Engineer: Our target is a NUDIX hydrolase from Sinorhizobium. Its surface mixes charged side chains with aromatic and aliphatic ones, so a binder has to cover the greasy parts without stranding charges away from water. We start from a nanobody, with each chain numbered sequentially rather than by an antibody scheme.

Target: MWGFYNRFYGKVVSLITVRPSYLARLAPHASSLMKGGAAQQIGAICYRTNEMGAVEVLLITTRDSGRWTIPKGWPIENLKPHQAAEREAWEEAGVAGKAKKRALGYFTYLKTLGDGQTTPSVVEVFSLKGDELHLEFPERGEREVAWLSPVEAARRVQEPELKGLLMRMLKEPLR

Starting nanobody: EVQLVESGGGLVQAGGSLRLSCVASGIDFDNFYIAWYRQPPGNERDWVATISGGRIDYADSVKGRFTVSRDNAKNTLYLQMNSLEPEDTATYYCWDFYSRIWGQGTLVTVSS

Co-folded model of the target and the binder:
């Protein structure tokens, strides 16, 4: 029966070496993350209150993979972070509104580069009240856009930290 | 209070050029975000271009033909329109992202 042990032991080793967990893939970047060496991005959780008084939040798809996420992008040198979040919401989703100056929180994801390498990206996230929705905007048609309950939005995104931020929107607009 | 006043519209033949102006008051030209839109007769408004402190973006339909510029001393943004086509006929508006104020618009008519 040592053949069964070898198959099981080999599969365990293969699983460890072939399918690293998200945290295992992130671990080599820990020093960079601690020193602020990871890529820095800015994101917006756009929210509104529907006719029933319930909060809805905005998701968009990425242009490359069609994955559900929030509007996000690079910092803008002449803008404060919350203002950059307002710009990203507008450019990517046609939402014009005011972001709170204090960040709601952060999430980390592994950004895939053009050569197949990955790097961690830390996204500083701002809540943004969606005062206006424009049908015509810079990136119209490049992405799907959906207004969803915080619970449904959390189900659609992949990042655990982002799920948590979306769920916090159930009470954030009341503040 | 933000105010935006467009001017420079008129009648021009196809292949011609016009320069539109947007005189903007009450905005911070060190940190601004203004867009040009156009509304063809009987149609919805279309995005044309966006200008901010160090970045200009154009709609695909106008790339290479239209150029946005600014004169900070005059608080004025310009839309230089070259190689005009009849499909460019529209009322042209500027819009301030931060205040969400629209200008009154200036009519451009391109004859064939």

Analyst: Every structure and outcome here is computed, not measured in an assay. The starting nanobody has no reliably predicted position on the target.

Engineer: Does N31E/Y33G/S52D favour or disfavour binding?

Analyst: It is predicted to disfavour binding relative to the start. The mutant adds acids to CDR1 and CDR2 and removes an aromatic ring from CDR1. Neither design docks convincingly, so contacts cannot explain the difference. We keep the starting sequence.

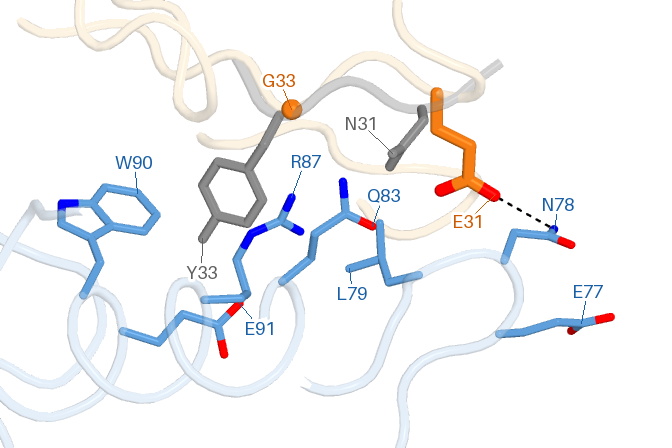
Y33G and N31E near target Leu79, Gln83, Arg87 and Trp90, with old side chains gray, new ones orange and target residues blue. The close-ups each come from a single predicted structure, whose polar contacts are dashed; the text counts only contacts that most of the models share.

Engineer: Which way does binding move with S52P/F97L/Y98F?

Analyst: Sharply upward in the prediction, and a defined complex appears. In CDR3, Leu97 lies against target Arg87 and Trp90, while Phe98 rests on target Leu79, Gln83 and Glu86. Pro52 in CDR2 makes no consistent contact. A leucine and a ring without a hydroxyl plausibly suit the nonpolar portions of this largely helical patch, but no substitution can take the credit alone. All three carry forward as the best design so far.

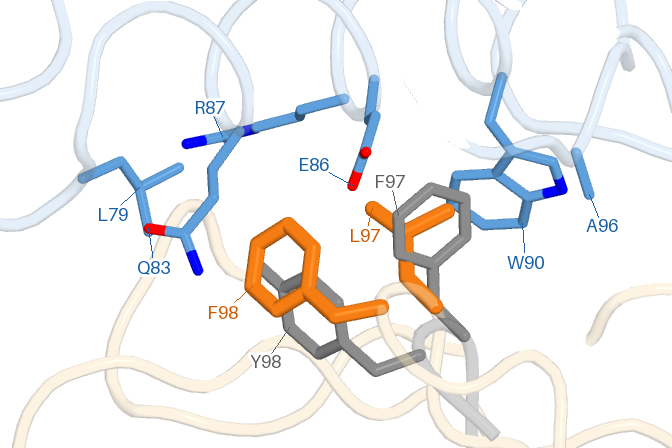
F97L and Y98F beside target Leu79, Gln83, Glu86, Arg87 and Trp90.

Engineer: What's the verdict on N31G/Y33S/F98Y?

Analyst: Unfavourable, with weaker predicted binding. In CDR1, Asn31 touches target Leu79 and hydrogen-bonds to Gln83, while Tyr33 covers target Arg87 and Trp90 and hydrogen-bonds to Glu91. Glycine and serine only graze the surface. Tyr98 keeps the partners of Phe98, so the smaller CDR1 side chains are the likelier cause.

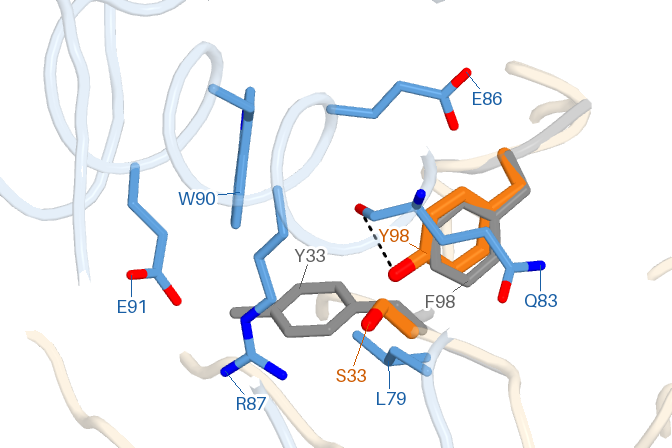
F98Y and Y33S with target Leu79, Gln83, Glu86, Arg87, Trp90 and Glu91.

Engineer: Can D30F/Y33W/F98R be regarded as beneficial?

Analyst: No, it is predicted to be highly detrimental, leaving no dependable complex. Asp30 in CDR1 only brushes target Asn78, but Tyr33 and Phe98 both sit in the interface. Tryptophan may crowd the first site, and arginine brings a charge to where a ring meets target Leu79. Their effects cannot be separated.

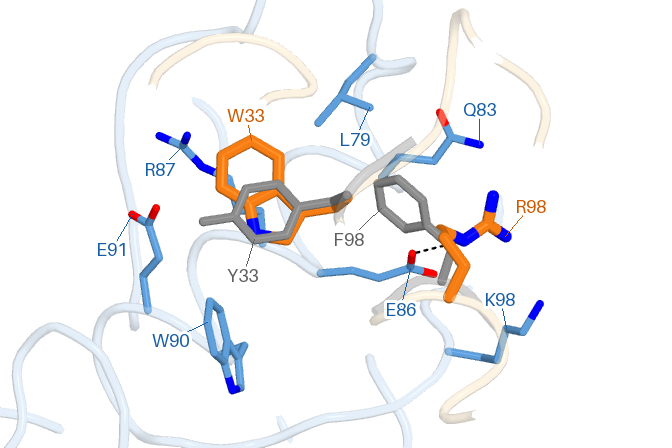
Y33W and F98R with target Leu79, Gln83, Glu86, Arg87 and Trp90.

Engineer: Does the A35V/F98Q/R100Y mutant gain or lose affinity?

Analyst: It loses much of its predicted affinity, and its placement becomes uncertain. Ala35 in CDR1 sits against target Trp90, where valine may be too bulky. Glutamine removes the Phe98 ring. Arg100 in CDR3 runs along target Ala96, Gly97 and Lys98 and forms a salt bridge with Asp131, which tyrosine cannot reproduce. Any of these could contribute.

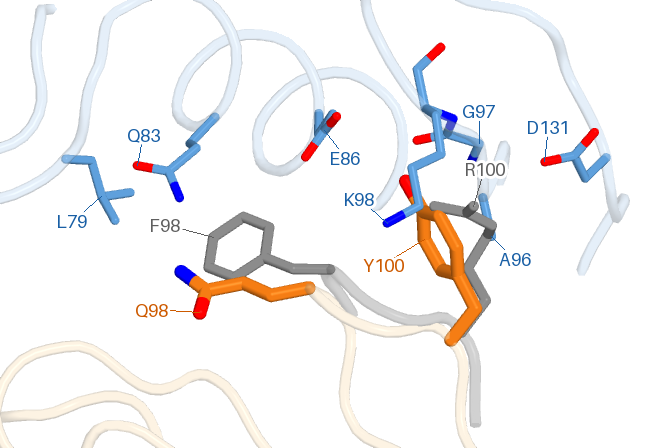
R100Y and F98Q with target Leu79, Gln83, Ala96, Gly97, Lys98 and Asp131.

Engineer: Does Y33H/G53T/I56N disrupt association with the target?

Analyst: No, association is predicted to improve. His33 keeps a ring against target Arg87 and Trp90, though the hydrogen bond to Glu91 goes. In CDR2, Thr53 lightly touches target Ile76, Glu77 and Asn78, which glycine does not, and position 56 has no consistent partner either way. Binder Thr50 loosens its contact with target Trp90, and binder Arg55 is no longer close to target Arg87. Relief of that repulsion may help, though the cause is not isolated. This becomes the best design so far.

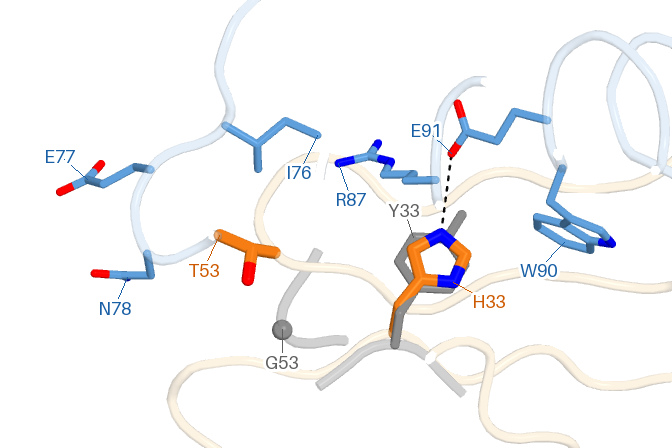
Y33H and G53T with target Ile76, Glu77, Asn78, Arg87, Trp90 and Glu91.

Engineer: How does P52K/T53S/F98W affect binding?

Analyst: It disfavours binding in the model. Pro52 by now rests against target Arg87. Lys52 keeps that contact and gains a salt bridge to target Glu91, but puts a positive charge beside the arginine, while binder Asp57 ends up near Glu91. Ser53 only skims target Arg87, and Trp98 adds target Glu86 to the Leu79 and Gln83 contacts of Phe98. The like-charge pairs may outweigh those gains.

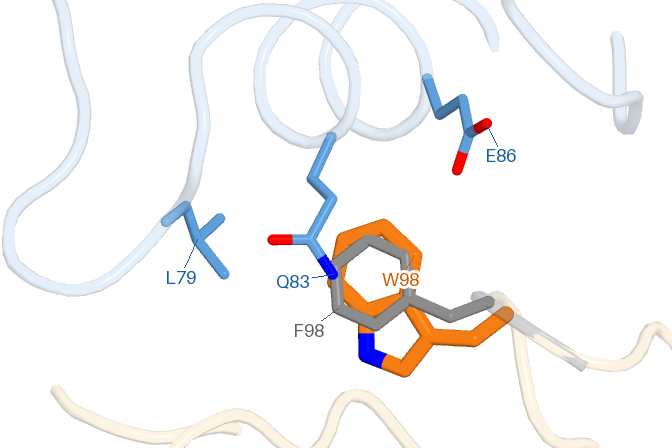
F98W beside target Leu79, Gln83 and Glu86.

Engineer: For F29E, what is the direction of any change?

Analyst: Downward: predicted binding deteriorates. Neither side chain at this CDR1 position makes a lasting contact with the target, so the interface offers no explanation. Phenylalanine here often supports the loop from within, a role that a charged glutamate might fill poorly.

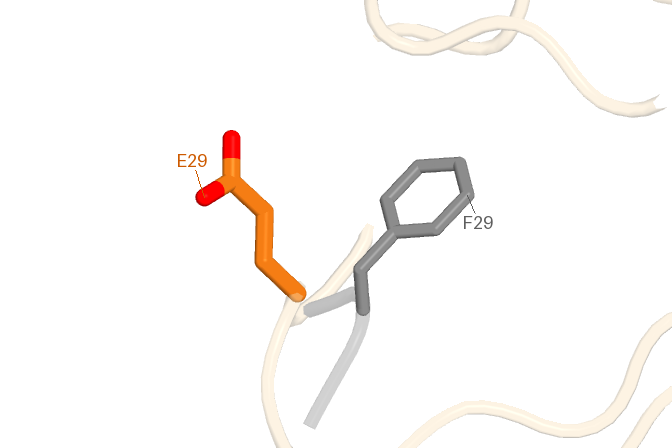
F29E, with no target residue near enough to be drawn.

Engineer: What's your verdict on F98V?

Analyst: Very unfavourable, with much weaker predicted binding. Phe98 lies on target Leu79 and Gln83, whereas valine loses both and just reaches Glu86. Hydrophobicity alone seems insufficient: the position appears to need the reach and broad face of a ring.

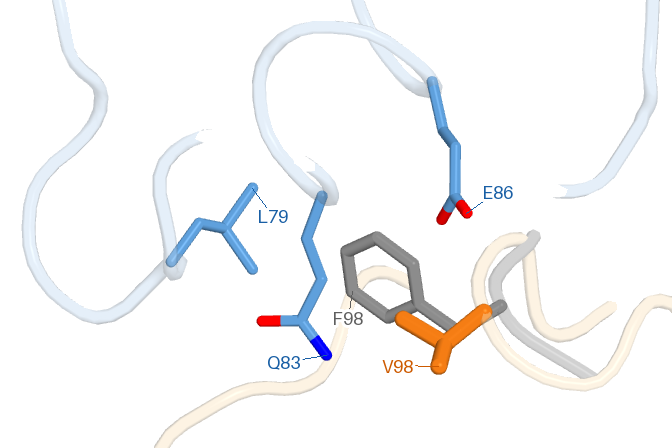
F98V beside target Leu79, Gln83 and Glu86.

Engineer: Is L97Y beneficial for engaging the target?

Analyst: No, the prediction is strongly detrimental. Leu97 fits against target Arg87 and Trp90, and with tyrosine the nanobody has no reliable docking position. A long, rigid ring with a hydroxyl probably fits this spot poorly. The starting design, also poorly docked, has phenylalanine here, which is consistent with that reading.

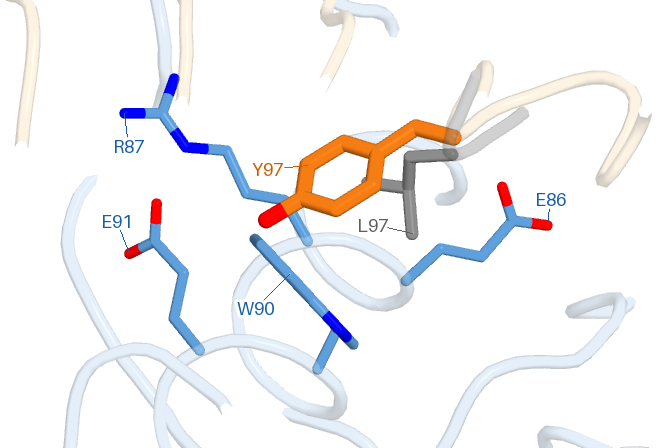
L97Y with target Glu86, Arg87, Trp90 and Glu91.

Engineer: Does W95F gain or lose affinity?

Analyst: It loses heavily in predicted affinity. Trp95 in CDR3 spans target Trp90, Ala96 and His134, and phenylalanine yields no convincing complex. The smaller ring probably cannot bridge those residues, so even an aromatic replacement falls short.

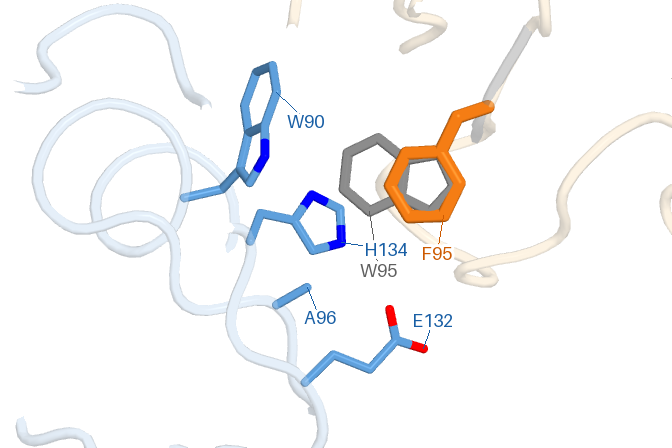
W95F, overlaid on the earlier design's pose, with target Trp90, Ala96, Glu132 and His134.

Engineer: Does N31G/D57E/L97N disrupt association?

Analyst: Yes, the model shows severe disruption and no settled arrangement. Asn31 touches target Asn78 and Leu79 and hydrogen-bonds to the Asn78 backbone and to Gln83, using a side chain that glycine lacks. Asp57 in CDR2 has only a glancing contact with target Pro138. Asparagine at 97 resembles leucine in size but offers a polar amide to target Trp90. The changes at 31 and 97 look the more costly, though neither is isolated.

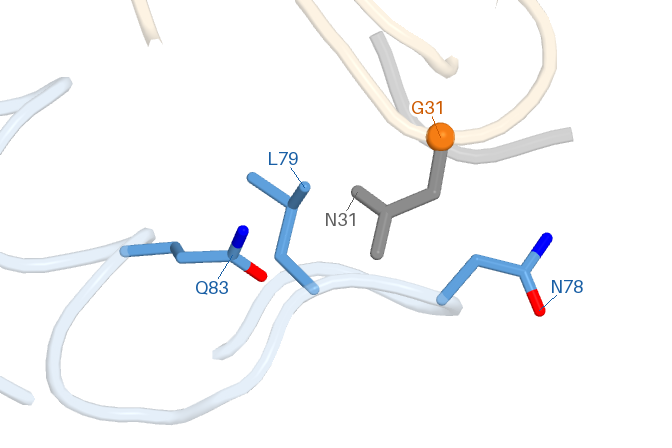
N31G, overlaid on the earlier design's pose, with target Asn78, Leu79 and Gln83.

Engineer: Would you say R100H favours or disfavours binding?

Analyst: It strongly disfavours predicted binding. His100 still touches target Ala96 and Gly97 and makes a hydrogen bond to the Gly97 backbone. However, it loses arginine's contact with target Lys98 and the salt bridge to Asp131. Histidine is shorter and mostly uncharged, which suggests that reach and positive charge matter here.

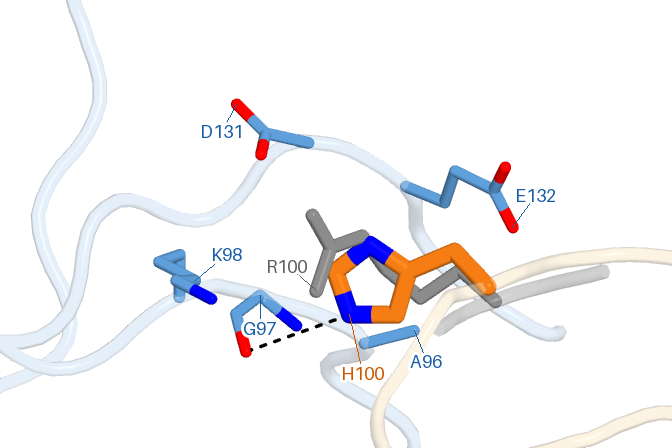
R100H with target Ala96, Gly97, Lys98, Asp131 and Glu132.

Engineer: In which direction does W95K/F98Q/R100S move binding?

Analyst: Far downward by the computation, with no trustworthy pose. CDR3 gives up the indole against target Trp90 and His134, the ring on target Leu79, and the salt bridge to target Asp131. Each position is already sensitive to a single substitution, so the losses plausibly add up.

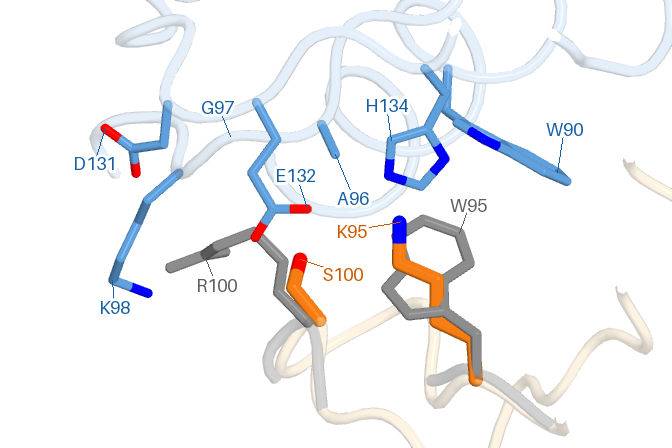
R100S and W95K, overlaid on the earlier design's pose, with target Trp90, Ala96, Asp131 and His134.

Engineer: And the verdict on N31E/L97D/F98Q?

Analyst: Highly unfavourable in the prediction, and the docking is unresolved. Glutamate cannot donate hydrogen bonds as Asn31 does near target Asn78 and Gln83. Aspartate and glutamine replace the nonpolar side chains on target Trp90 and Leu79. An acid at 97 might seem a match for target Arg87, but any such attraction fails to rescue this combination.

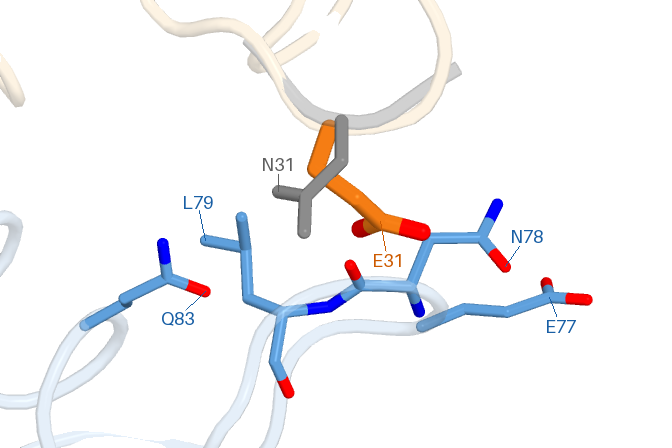
N31E, overlaid on the earlier design's pose, with target Glu77, Asn78, Leu79 and Gln83.

Engineer: Can N31G/T53S/D57Y be counted as beneficial?

Analyst: No, it is expected to be detrimental. Gly31 loses the hydrogen bonds to target Asn78 and Gln83. Ser53 and Tyr57 make only faint contacts, like the residues they replace, now with target Asn78 and Arg87 for serine and Arg87 and Glu91 for tyrosine. Framework Glu44 also loses its contact with target Leu135. Every mutant with Gly31 fares worse, which points to the asparagine, but each carries other substitutions too.

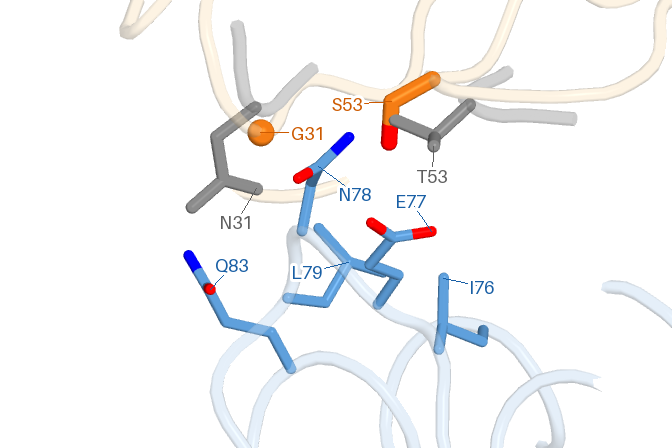
N31G and T53S with target Ile76, Glu77, Asn78, Leu79 and Gln83.

Engineer: Does T50F gain or lose affinity?

Analyst: It gains predicted affinity. Thr50 in CDR2 hardly reaches target Trp90, whereas Phe50 lies against both Trp90 and Arg87. The ring probably fills spare room beside the indole and the arginine. Binder His33 trades its contact with target Trp90 for one with Leu79 and a hydrogen bond to Arg87, and framework Asp46 now touches target Glu136. The substitution is kept.

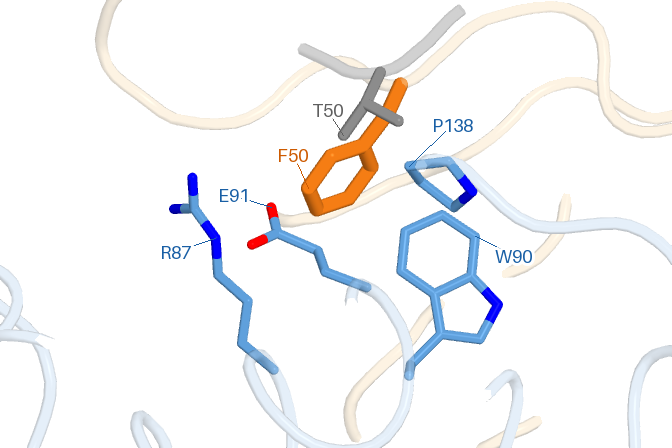
T50F with target Arg87, Trp90, Glu91 and Pro138.

Engineer: Which design comes out best overall?

Analyst: That one, carrying Y33H/T50F/S52P/G53T/I56N/F97L/Y98F. Its predicted binding is far better than the start's, and its interface is modelled with confidence.

Final nanobody: EVQLVESGGGLVQAGGSLRLSCVASGIDFDNFHIAWYRQPPGNERDWVAFIPTGRNDYADSVKGRFTVSRDNAKNTLYLQMNSLEPEDTATYYCWDLFSRIWGQGTLVTVSS

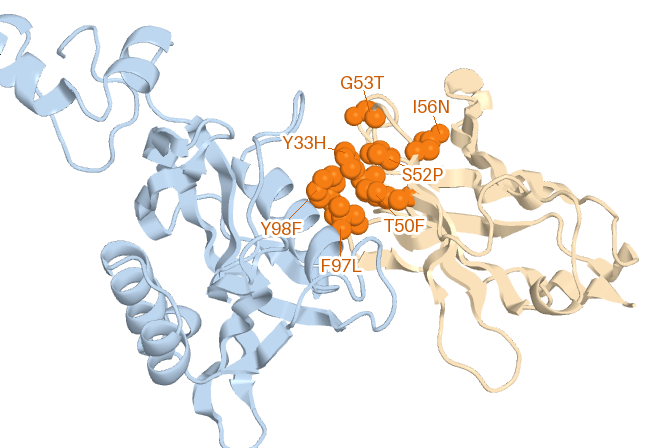
The whole final complex, with the target pale blue, the binder pale orange and side chains that differ from the start as orange spheres.

Engineer: So what does this target want from a binder?

Analyst: The predictions favour nonpolar cover around target Trp90 and Arg87, with tryptophan at binder position 95, leucine at 97 and phenylalanine at 50. They also favour a ring at 98, phenylalanine in the best design, against target Leu79 and Gln83, and arginine at 100 to reach target Asp131. With less certainty, they favour Asn31 bonding to the target Asn78 backbone, His33 and Pro52 beside target Arg87, and a small Ala35 against target Trp90. Framework Tyr37, Trp47 and Trp102 extend the interface over the target loop from His134 to Pro138, though no mutant tests them.

The predictions argue against shrinking 95, 98 or 100, against tyrosine at 97, and against glutamate in place of Phe29, even though it makes no steady contact. Combinations that put polar side chains at 97 or 98, glycine at 31, or lysine at 52 beside target Arg87 also fare poorly.